# Designing a minibinder against a stress responsive A/B barrel protein

The target is a stress responsive A/B barrel domain protein from Pseudomonadota, and the sequence below may be only one domain of it. The chemical problem is a helical surface made largely of small nonpolar side chains, with a few charged and polar groups among them. Alanines and valines offer little surface each, so a binder has to cover them closely while still satisfying the polar groups nearby.

Target sequence: MIEHCVFIRFQDDVVPEKCLQLVQAFEDLQGQMDGLVSISAGHNTPFEAKSHGFEYGFIARFTSNKALLAYQADPRHQVLGAALVAHAQGGLDGIFVFDLAHS

Starting binder, a 78-residue minibinder: SKLEELIRKYVERAKEKVRKAKEEGGEVSEEELLKRVLKIHEEFLKEVKENGIELSIEEKSNVLYKLAANAIAEKKKN

Predicted starting complex, target first:
């Protein structure tokens, strides 16, 4: 099982509604790909000042590395990913990815 | 280098597509614009391959993101 965690530091001129819309768009991929278990999108709940500006994101759960790689190559994902990077502060510098493998 | 030349060529091609749509009075949604950028990226990869240049998966993705960022920025201009 893999938790594909993607968090974004958006550009200052991207309003909160747009930021949320950009990450929630990934939820539309649920049920569309083999081995994609779930996608949950949202924003940081700032109980601690530890997010380093990464205030929006999603967690996508996959059954295997193969499923994650297929998801990354899918044109529907590529469109959504390009939109994130285009609105991120410093492009790819504003994208934090953590792939957590667990049983 | 030849790769840098091709990247600049395709960045400009992406921007020109946006400018032409604006001049024709058309409004292109961000989603439709990004689908067109994917097509431009496919053309870029074909020409890169024709020039004997091999790119990693990461390098291919970074060019796609550069094309998208430039197209969206051009769309926002007055």

The target residues in play are Lys18, Leu22, Pro75, Gln78, Val79, Leu80, Gly81, Ala82, Ala83, Val85, Ala86, His87 and Leu92 in helices, and Gln11 and Asp13 in loops. Two binder helices do most of the work. On helix 2, Glu30 forms a salt bridge with target Lys18 and a hydrogen bond with target His87, while Leu34 and Leu38 rest against target Ala83 and Val79. On helix 3, Tyr65 covers target Ala82, Val85 and Leu92, and Ile72 sits against target Ala86.

All the structures, and every gain, loss or lack of change described here, are computed estimates, not measurements. Each design is compared with the reference, meaning the best design so far.

## The Tyr65 patch and the Glu30 salt bridge

The first design carries one change, p.Tyr65Asp, in the middle of helix 3. In the reference, Tyr65 lies over target Ala82, Val85 and Leu92. The p.Tyr65Asp variant is predicted to show poorer binding, so the reference stays as it is. The model gives no dependable placement for Asp65. A likely reason is that a short, charged side chain is a poor partner for three nonpolar residues.

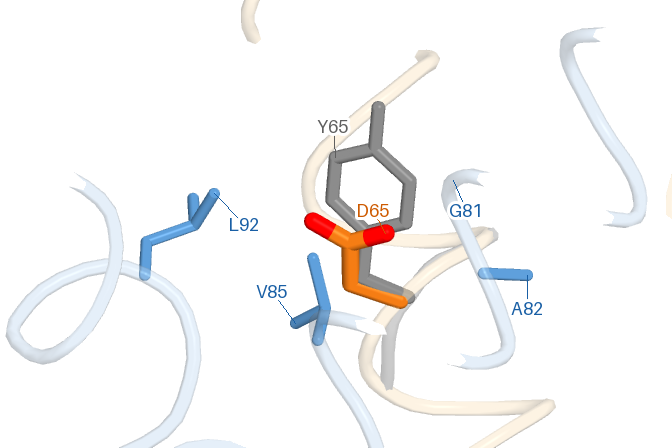
Close-up of p.Tyr65Asp laid onto the earlier design's pose, near target Ala82, Val85 and Leu92, with the old side chain gray, the new one orange and the target blue. Dashes in these pictures mark polar contacts in a single prediction; the discussion ignores those that don't recur across predictions.

The next design pairs p.Glu30Leu with p.Tyr65Leu. Glu30 holds target Lys18 through its charge and hydrogen-bonds to target His87; Tyr65 covers the same nonpolar trio as before. With both changes, the hold of the binder on the target is predicted to loosen, and the reference is kept. Neither leucine is placed reliably. Leu30 cannot pair with the charge on Lys18, which probably contributes, but the two effects cannot be separated here.

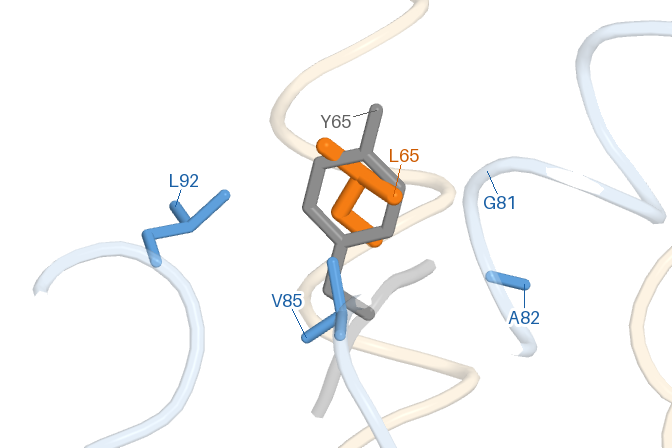
Close-up of p.Tyr65Leu, with target Gly81, Ala82, Val85 and Leu92.

Three changes come together in the following design: p.Glu30Ala, p.Leu34Val and p.Leu64Met. Glu30 has its salt bridge and hydrogen bond, Leu34 rests against target Ala83, and Leu64 only grazes target Gln78. Placed in the reference, the trio is predicted to shift binding to the target unfavorably, and it is not carried forward. The new contacts cannot be read with confidence. Losing the negative charge opposite Lys18 is a plausible cause, though the smaller Val34 may also matter.

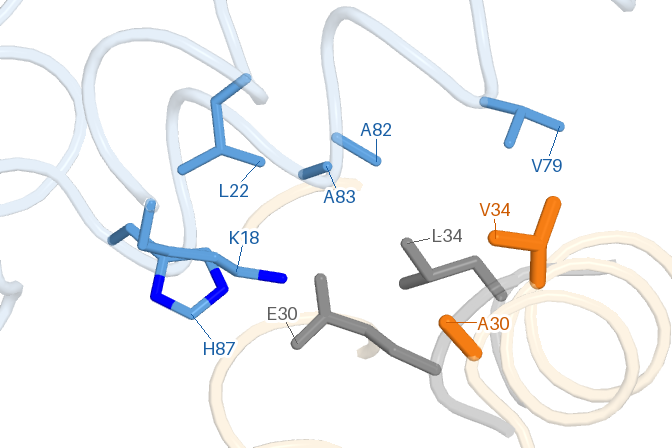
Close-up of p.Leu34Val and p.Glu30Ala laid onto the earlier design's pose, near target Lys18, Ala83 and His87.

Another design combines p.Glu30Arg, p.Ile72Leu and p.Lys76Arg. Besides the Glu30 contacts, this touches Ile72, which sits against target Ala86, and Lys76, which comes only lightly near target Asp13 and His87. The triple variant is predicted to show poorer binding, leaving the reference unchanged. Its interface is not resolved well enough to list new contacts. Arg30 would put a positive charge where the reference pairs a negative one with Lys18, so repulsion is a reasonable suspicion, though not an isolated one.

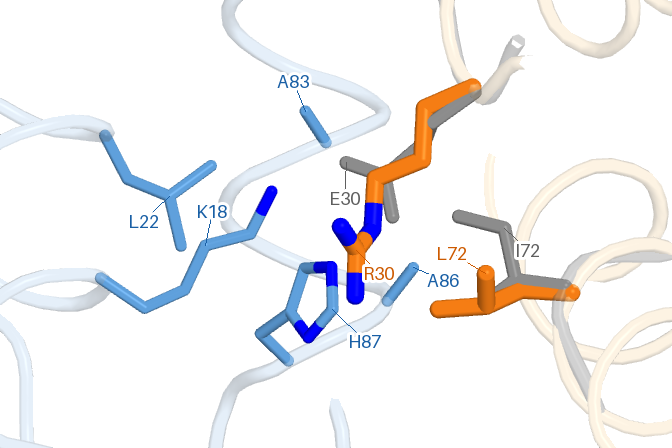
Close-up of p.Glu30Arg and p.Ile72Leu laid onto the earlier design's pose, near target Lys18, Ala86 and His87.

Position 65 is then changed alone, with p.Tyr65Met. The tyrosine still covers target Ala82, Val85 and Leu92. With p.Tyr65Met, the hold of the binder on the target is predicted to loosen, and Tyr65 remains in the reference. Met65 has no trustworthy set of contacts. It is nonpolar and fairly long, so the loss suggests that the aromatic ring, the hydroxyl group or both matter here.

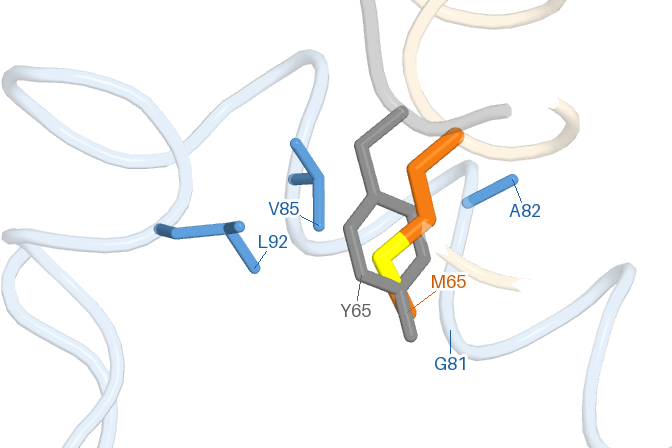
Close-up of p.Tyr65Met, with target Gly81, Ala82, Val85 and Leu92.

## Helix 3 on either side of Tyr65

The next design makes a single change beside the tyrosine, p.Leu64Phe. Leu64 makes only slight contact with target Gln78. Placed in the reference, p.Leu64Phe is predicted to shift binding to the target favorably, and the design becomes the new reference. Phe64 now sits against both Gln78 and Ala82 of the target. The larger aromatic side chain probably covers surface that leucine left open.

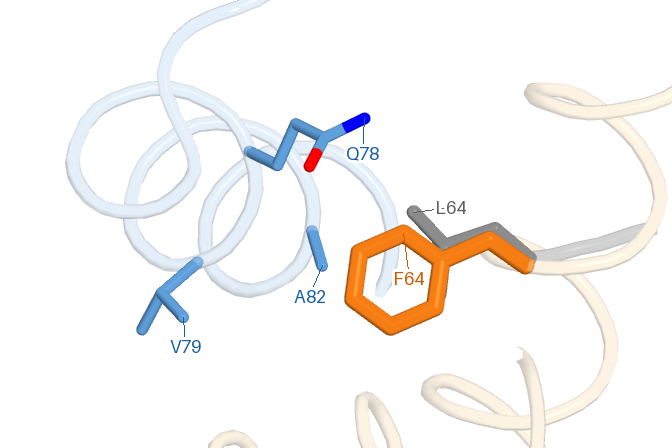
Close-up of p.Leu64Phe, with target Gln78, Val79 and Ala82.

Further along the helix, p.Ile72Leu is combined with p.Lys76Ser. Ile72 rests against target Ala86, and Lys76 lightly touches target Gln11 and His87. The double variant is predicted to show much poorer binding, and the reference stands. No new contacts can be assigned. Ser76 is shorter and uncharged, which may cost something at this polar edge, but the contacts do not show which change does the harm.

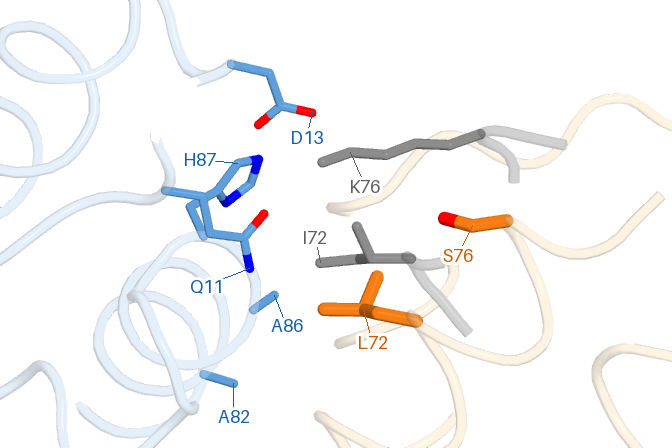
Close-up of p.Ile72Leu and p.Lys76Ser, near target Gln11, Ala86 and His87.

The two neighboring aromatics are changed together in p.Phe64Leu with p.Tyr65Val. Phe64 covers target Gln78 and Ala82, and Tyr65 covers Ala82, Val85 and Leu92. With this pair, the hold of the binder on the target is predicted to loosen greatly, so both aromatics stay in the reference. The replacements have no reliable pose. Both are smaller and lack a ring, so lost nonpolar cover is the likely explanation, shared between the two positions.

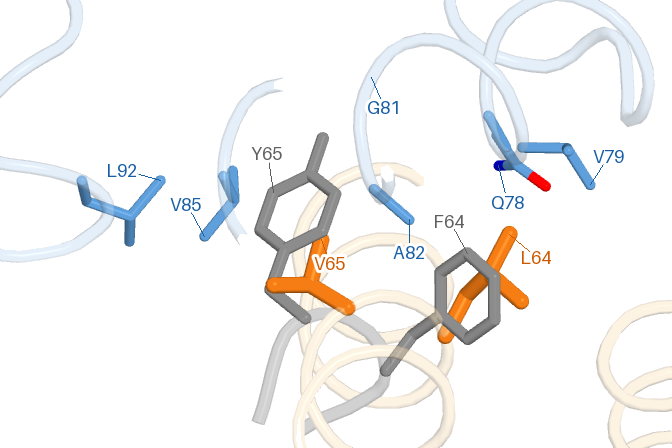
Close-up of p.Tyr65Val and p.Phe64Leu, near target Gln78, Ala82, Val85 and Leu92.

## Helix 1, away from the contact surface

Attention moves to helix 1 with p.Lys17Val. Lys17 has no lasting contact with the target. Placed in the reference, p.Lys17Val is predicted to shift binding to the target favorably, and it is carried forward. Val17 makes no lasting contact either, so the interface does not explain the gain.

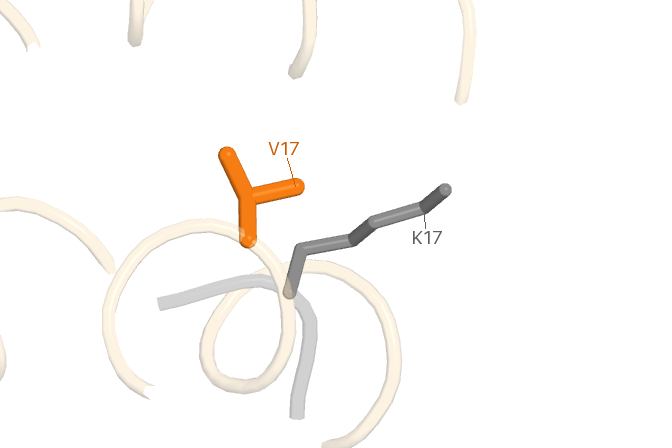
Close-up of p.Lys17Val, with no target residue close enough to be drawn.

## Leu38, Tyr65 and the polar edge

One design changes three places: p.Leu38Gln, p.Tyr65Phe and p.Lys76Leu. In the current reference, Leu38 sits against target Pro75, Tyr65 keeps its three nonpolar partners, and Lys76 lightly touches target Gln11, Asp13 and His87. The triple variant is predicted to show much poorer binding, and the reference is retained. The new contacts are too uncertain to describe. Polar Gln38 suits proline less well and Leu76 gives up a charge near Asp13, so Phe65 cannot be blamed by itself.

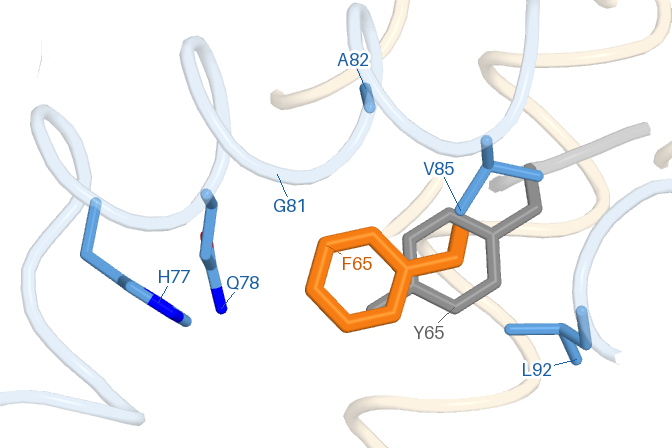
Close-up of p.Tyr65Phe, with target Ala82, Val85 and Leu92 among the residues drawn.

The tyrosine is next replaced alone, by p.Tyr65Ser. The residue it replaces still spans target Ala82, Val85 and Leu92. With p.Tyr65Ser, the hold of the binder on the target is predicted to loosen greatly, and the reference keeps its tyrosine. Ser65 cannot be placed with confidence. Its small polar side chain probably leaves the nonpolar patch poorly covered.

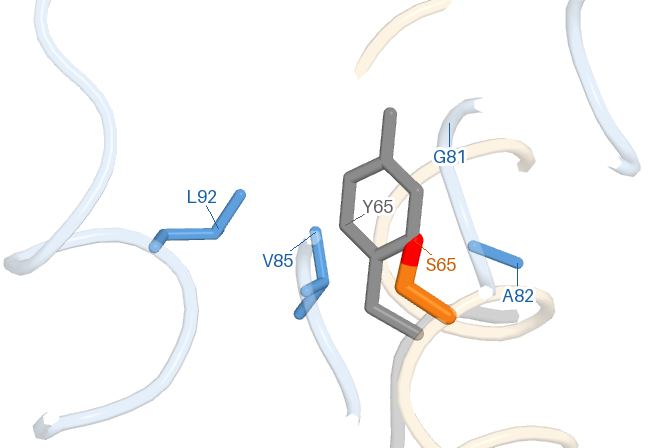
Close-up of p.Tyr65Ser, with target Gly81, Ala82, Val85 and Leu92.

The following design joins p.Leu38Val to p.Asn62Ser. Leu38 rests against target Pro75, while Asn62 only brushes target Leu92. Placed in the reference, the pair is predicted to shift binding to the target strongly and unfavorably, so neither change is kept. No firm contacts emerge for either residue. Val38 is still nonpolar but smaller, and lost contact with Pro75 is one possible cause; the share due to Ser62 is unknown.

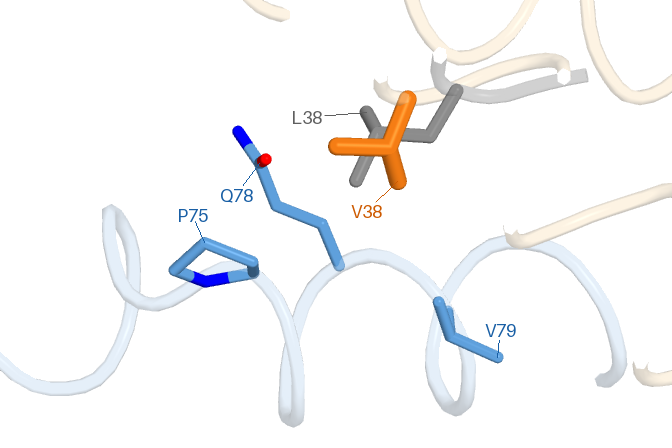
Close-up of p.Leu38Val, with target Pro75, Gln78 and Val79.

## Glu30 alone, then the far half of helix 3

Now p.Glu30Val tests the acidic position by itself. Glu30 has its salt bridge with target Lys18 and its hydrogen bond to target His87, and in this reference it also lies against His87. The p.Glu30Val variant is predicted to show much poorer binding, and Glu30 stays. Val30 has no dependable pose. Valine can offer neither the charge nor the hydrogen bond, which is the simplest explanation.

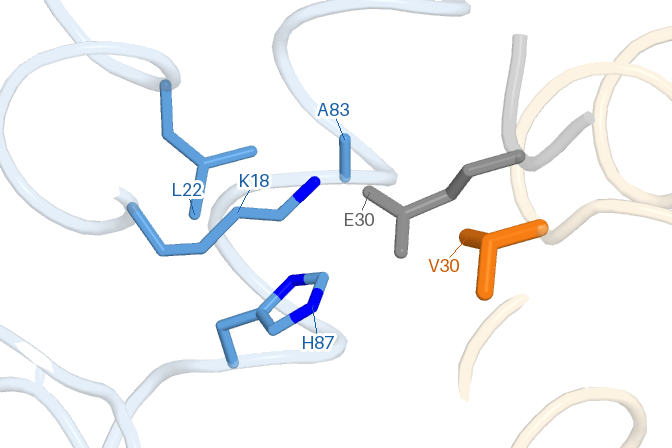
Close-up of p.Glu30Val, with target Lys18, Leu22, Ala83 and His87.

On helix 3, p.Asn62Ile is combined with p.Ile72Val. Asn62 is at most a light neighbor of target Leu92, and Ile72 sits against target Ala86. With both changes, the hold of the binder on the target is predicted to tighten, and the pair enters the reference. Val72 keeps the contact with Ala86, Ile62 has no lasting contact, and the unchanged Lys76 gains a hydrogen bond to target Gln11. That bond may help, but the gain cannot be assigned to either change.

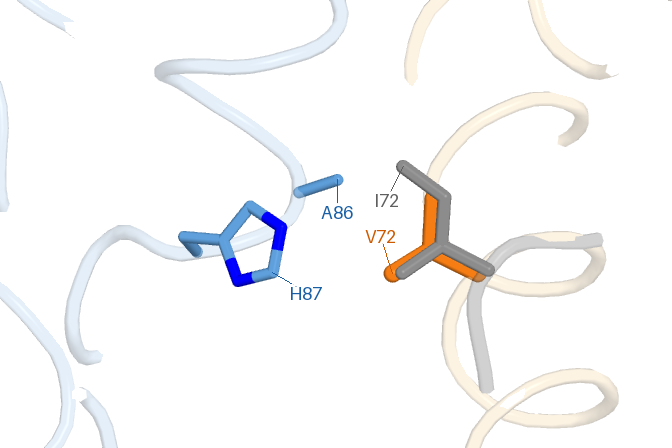
Close-up of p.Ile72Val, with target Ala86 and His87.

Next to Val72, p.Ala73Pro is tried alone. Ala73 has no lasting contact with the target. Placed in the reference, p.Ala73Pro is predicted to shift binding to the target strongly and unfavorably, and it is dropped. Pro73 has no reliable pose. Because proline tends to disrupt a helix, the damage probably comes through the shape of helix 3 rather than through a lost contact.

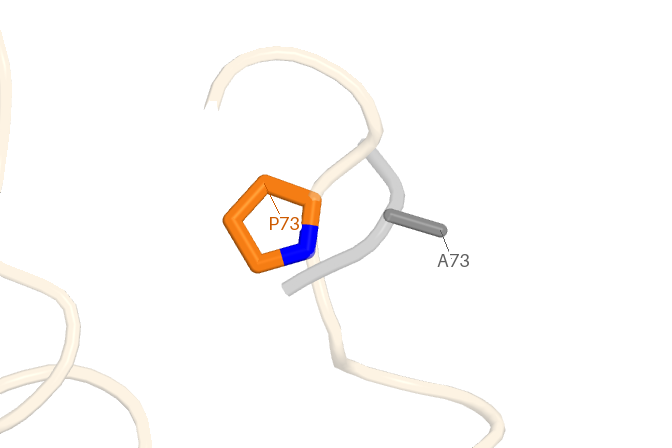
Close-up of p.Ala73Pro, with no target residue close enough to be drawn.

## The start of helix 2 and the Ala86 contact

This design brings together p.Glu27Lys, p.Glu31Ile and p.Ala69Ser. Glu27, in a loop, has no lasting contact; Glu31 lightly touches target Val79, and Ala69 lightly touches target Ala86. The triple variant is predicted to show better binding, and it becomes the reference. Ile31 now rests firmly against Val79 and Ser69 against Ala86, while Lys27 remains without a lasting contact. Leu34 loses its contact with target Ala82, and Lys76 loses its hydrogen bond to target Gln11. Swapping a charged side chain for a nonpolar one beside Val79 is a sensible reason for the gain, but the three changes are not separated.

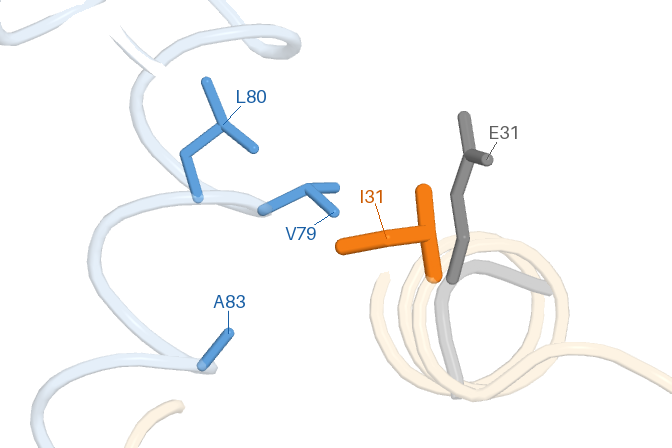
Close-up of p.Glu31Ile, with target Val79, Leu80 and Ala83.

## The best design and what this target wants

This last reference is the best design overall, and it is predicted to bind far better than the starting binder. It carries p.Lys17Val, p.Glu27Lys, p.Glu31Ile, p.Asn62Ile, p.Leu64Phe, p.Ala69Ser and p.Ile72Val.

Final binder: SKLEELIRKYVERAKEVVRKAKEEGGKVSEIELLKRVLKIHEEFLKEVKENGIELSIEEKSIVFYKLASNAVAEKKKN

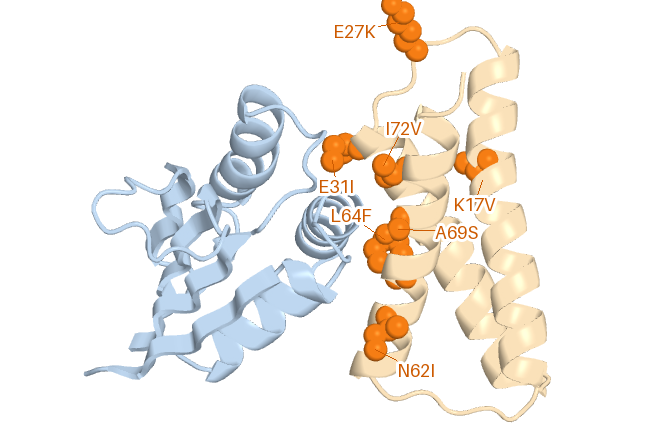
The whole final complex, with the target pale blue, the binder pale orange and the side chains that differ from the start shown as orange spheres.

The predictions favor a binder that anchors two helices. On helix 2, position 30 calls for an acid facing target Lys18 and His87: leucine, alanine, arginine and valine all do worse there, and valine does so on its own. Position 31 appears to suit a nonpolar side chain against target Val79, though isoleucine arrived with two other changes. Leucine is the safer choice at 34 and 38, near target Ala83 and Pro75, but its replacements were only tried in company.

On helix 3, position 65 favors tyrosine over target Ala82, Val85 and Leu92. Aspartate, methionine and serine each do worse alone; leucine, valine and phenylalanine do worse only alongside other changes, so the value of the hydroxyl group remains open. Phenylalanine at 64 is favored by a change made alone, and it adds cover over target Gln78 and Ala82. Near target Ala86, small side chains at 69 and 72 are compatible with the best design, serine and valine respectively, without proof that either drives the gain. Lysine at 76 is worth keeping, since every design that replaces it is predicted to do worse, though never by that change alone.

The predictions advise against removing the acid at 30, putting a small or charged residue at 65, or placing proline at 73. The benefit of valine at 17, away from the interface, is a reminder that contacts do not account for everything.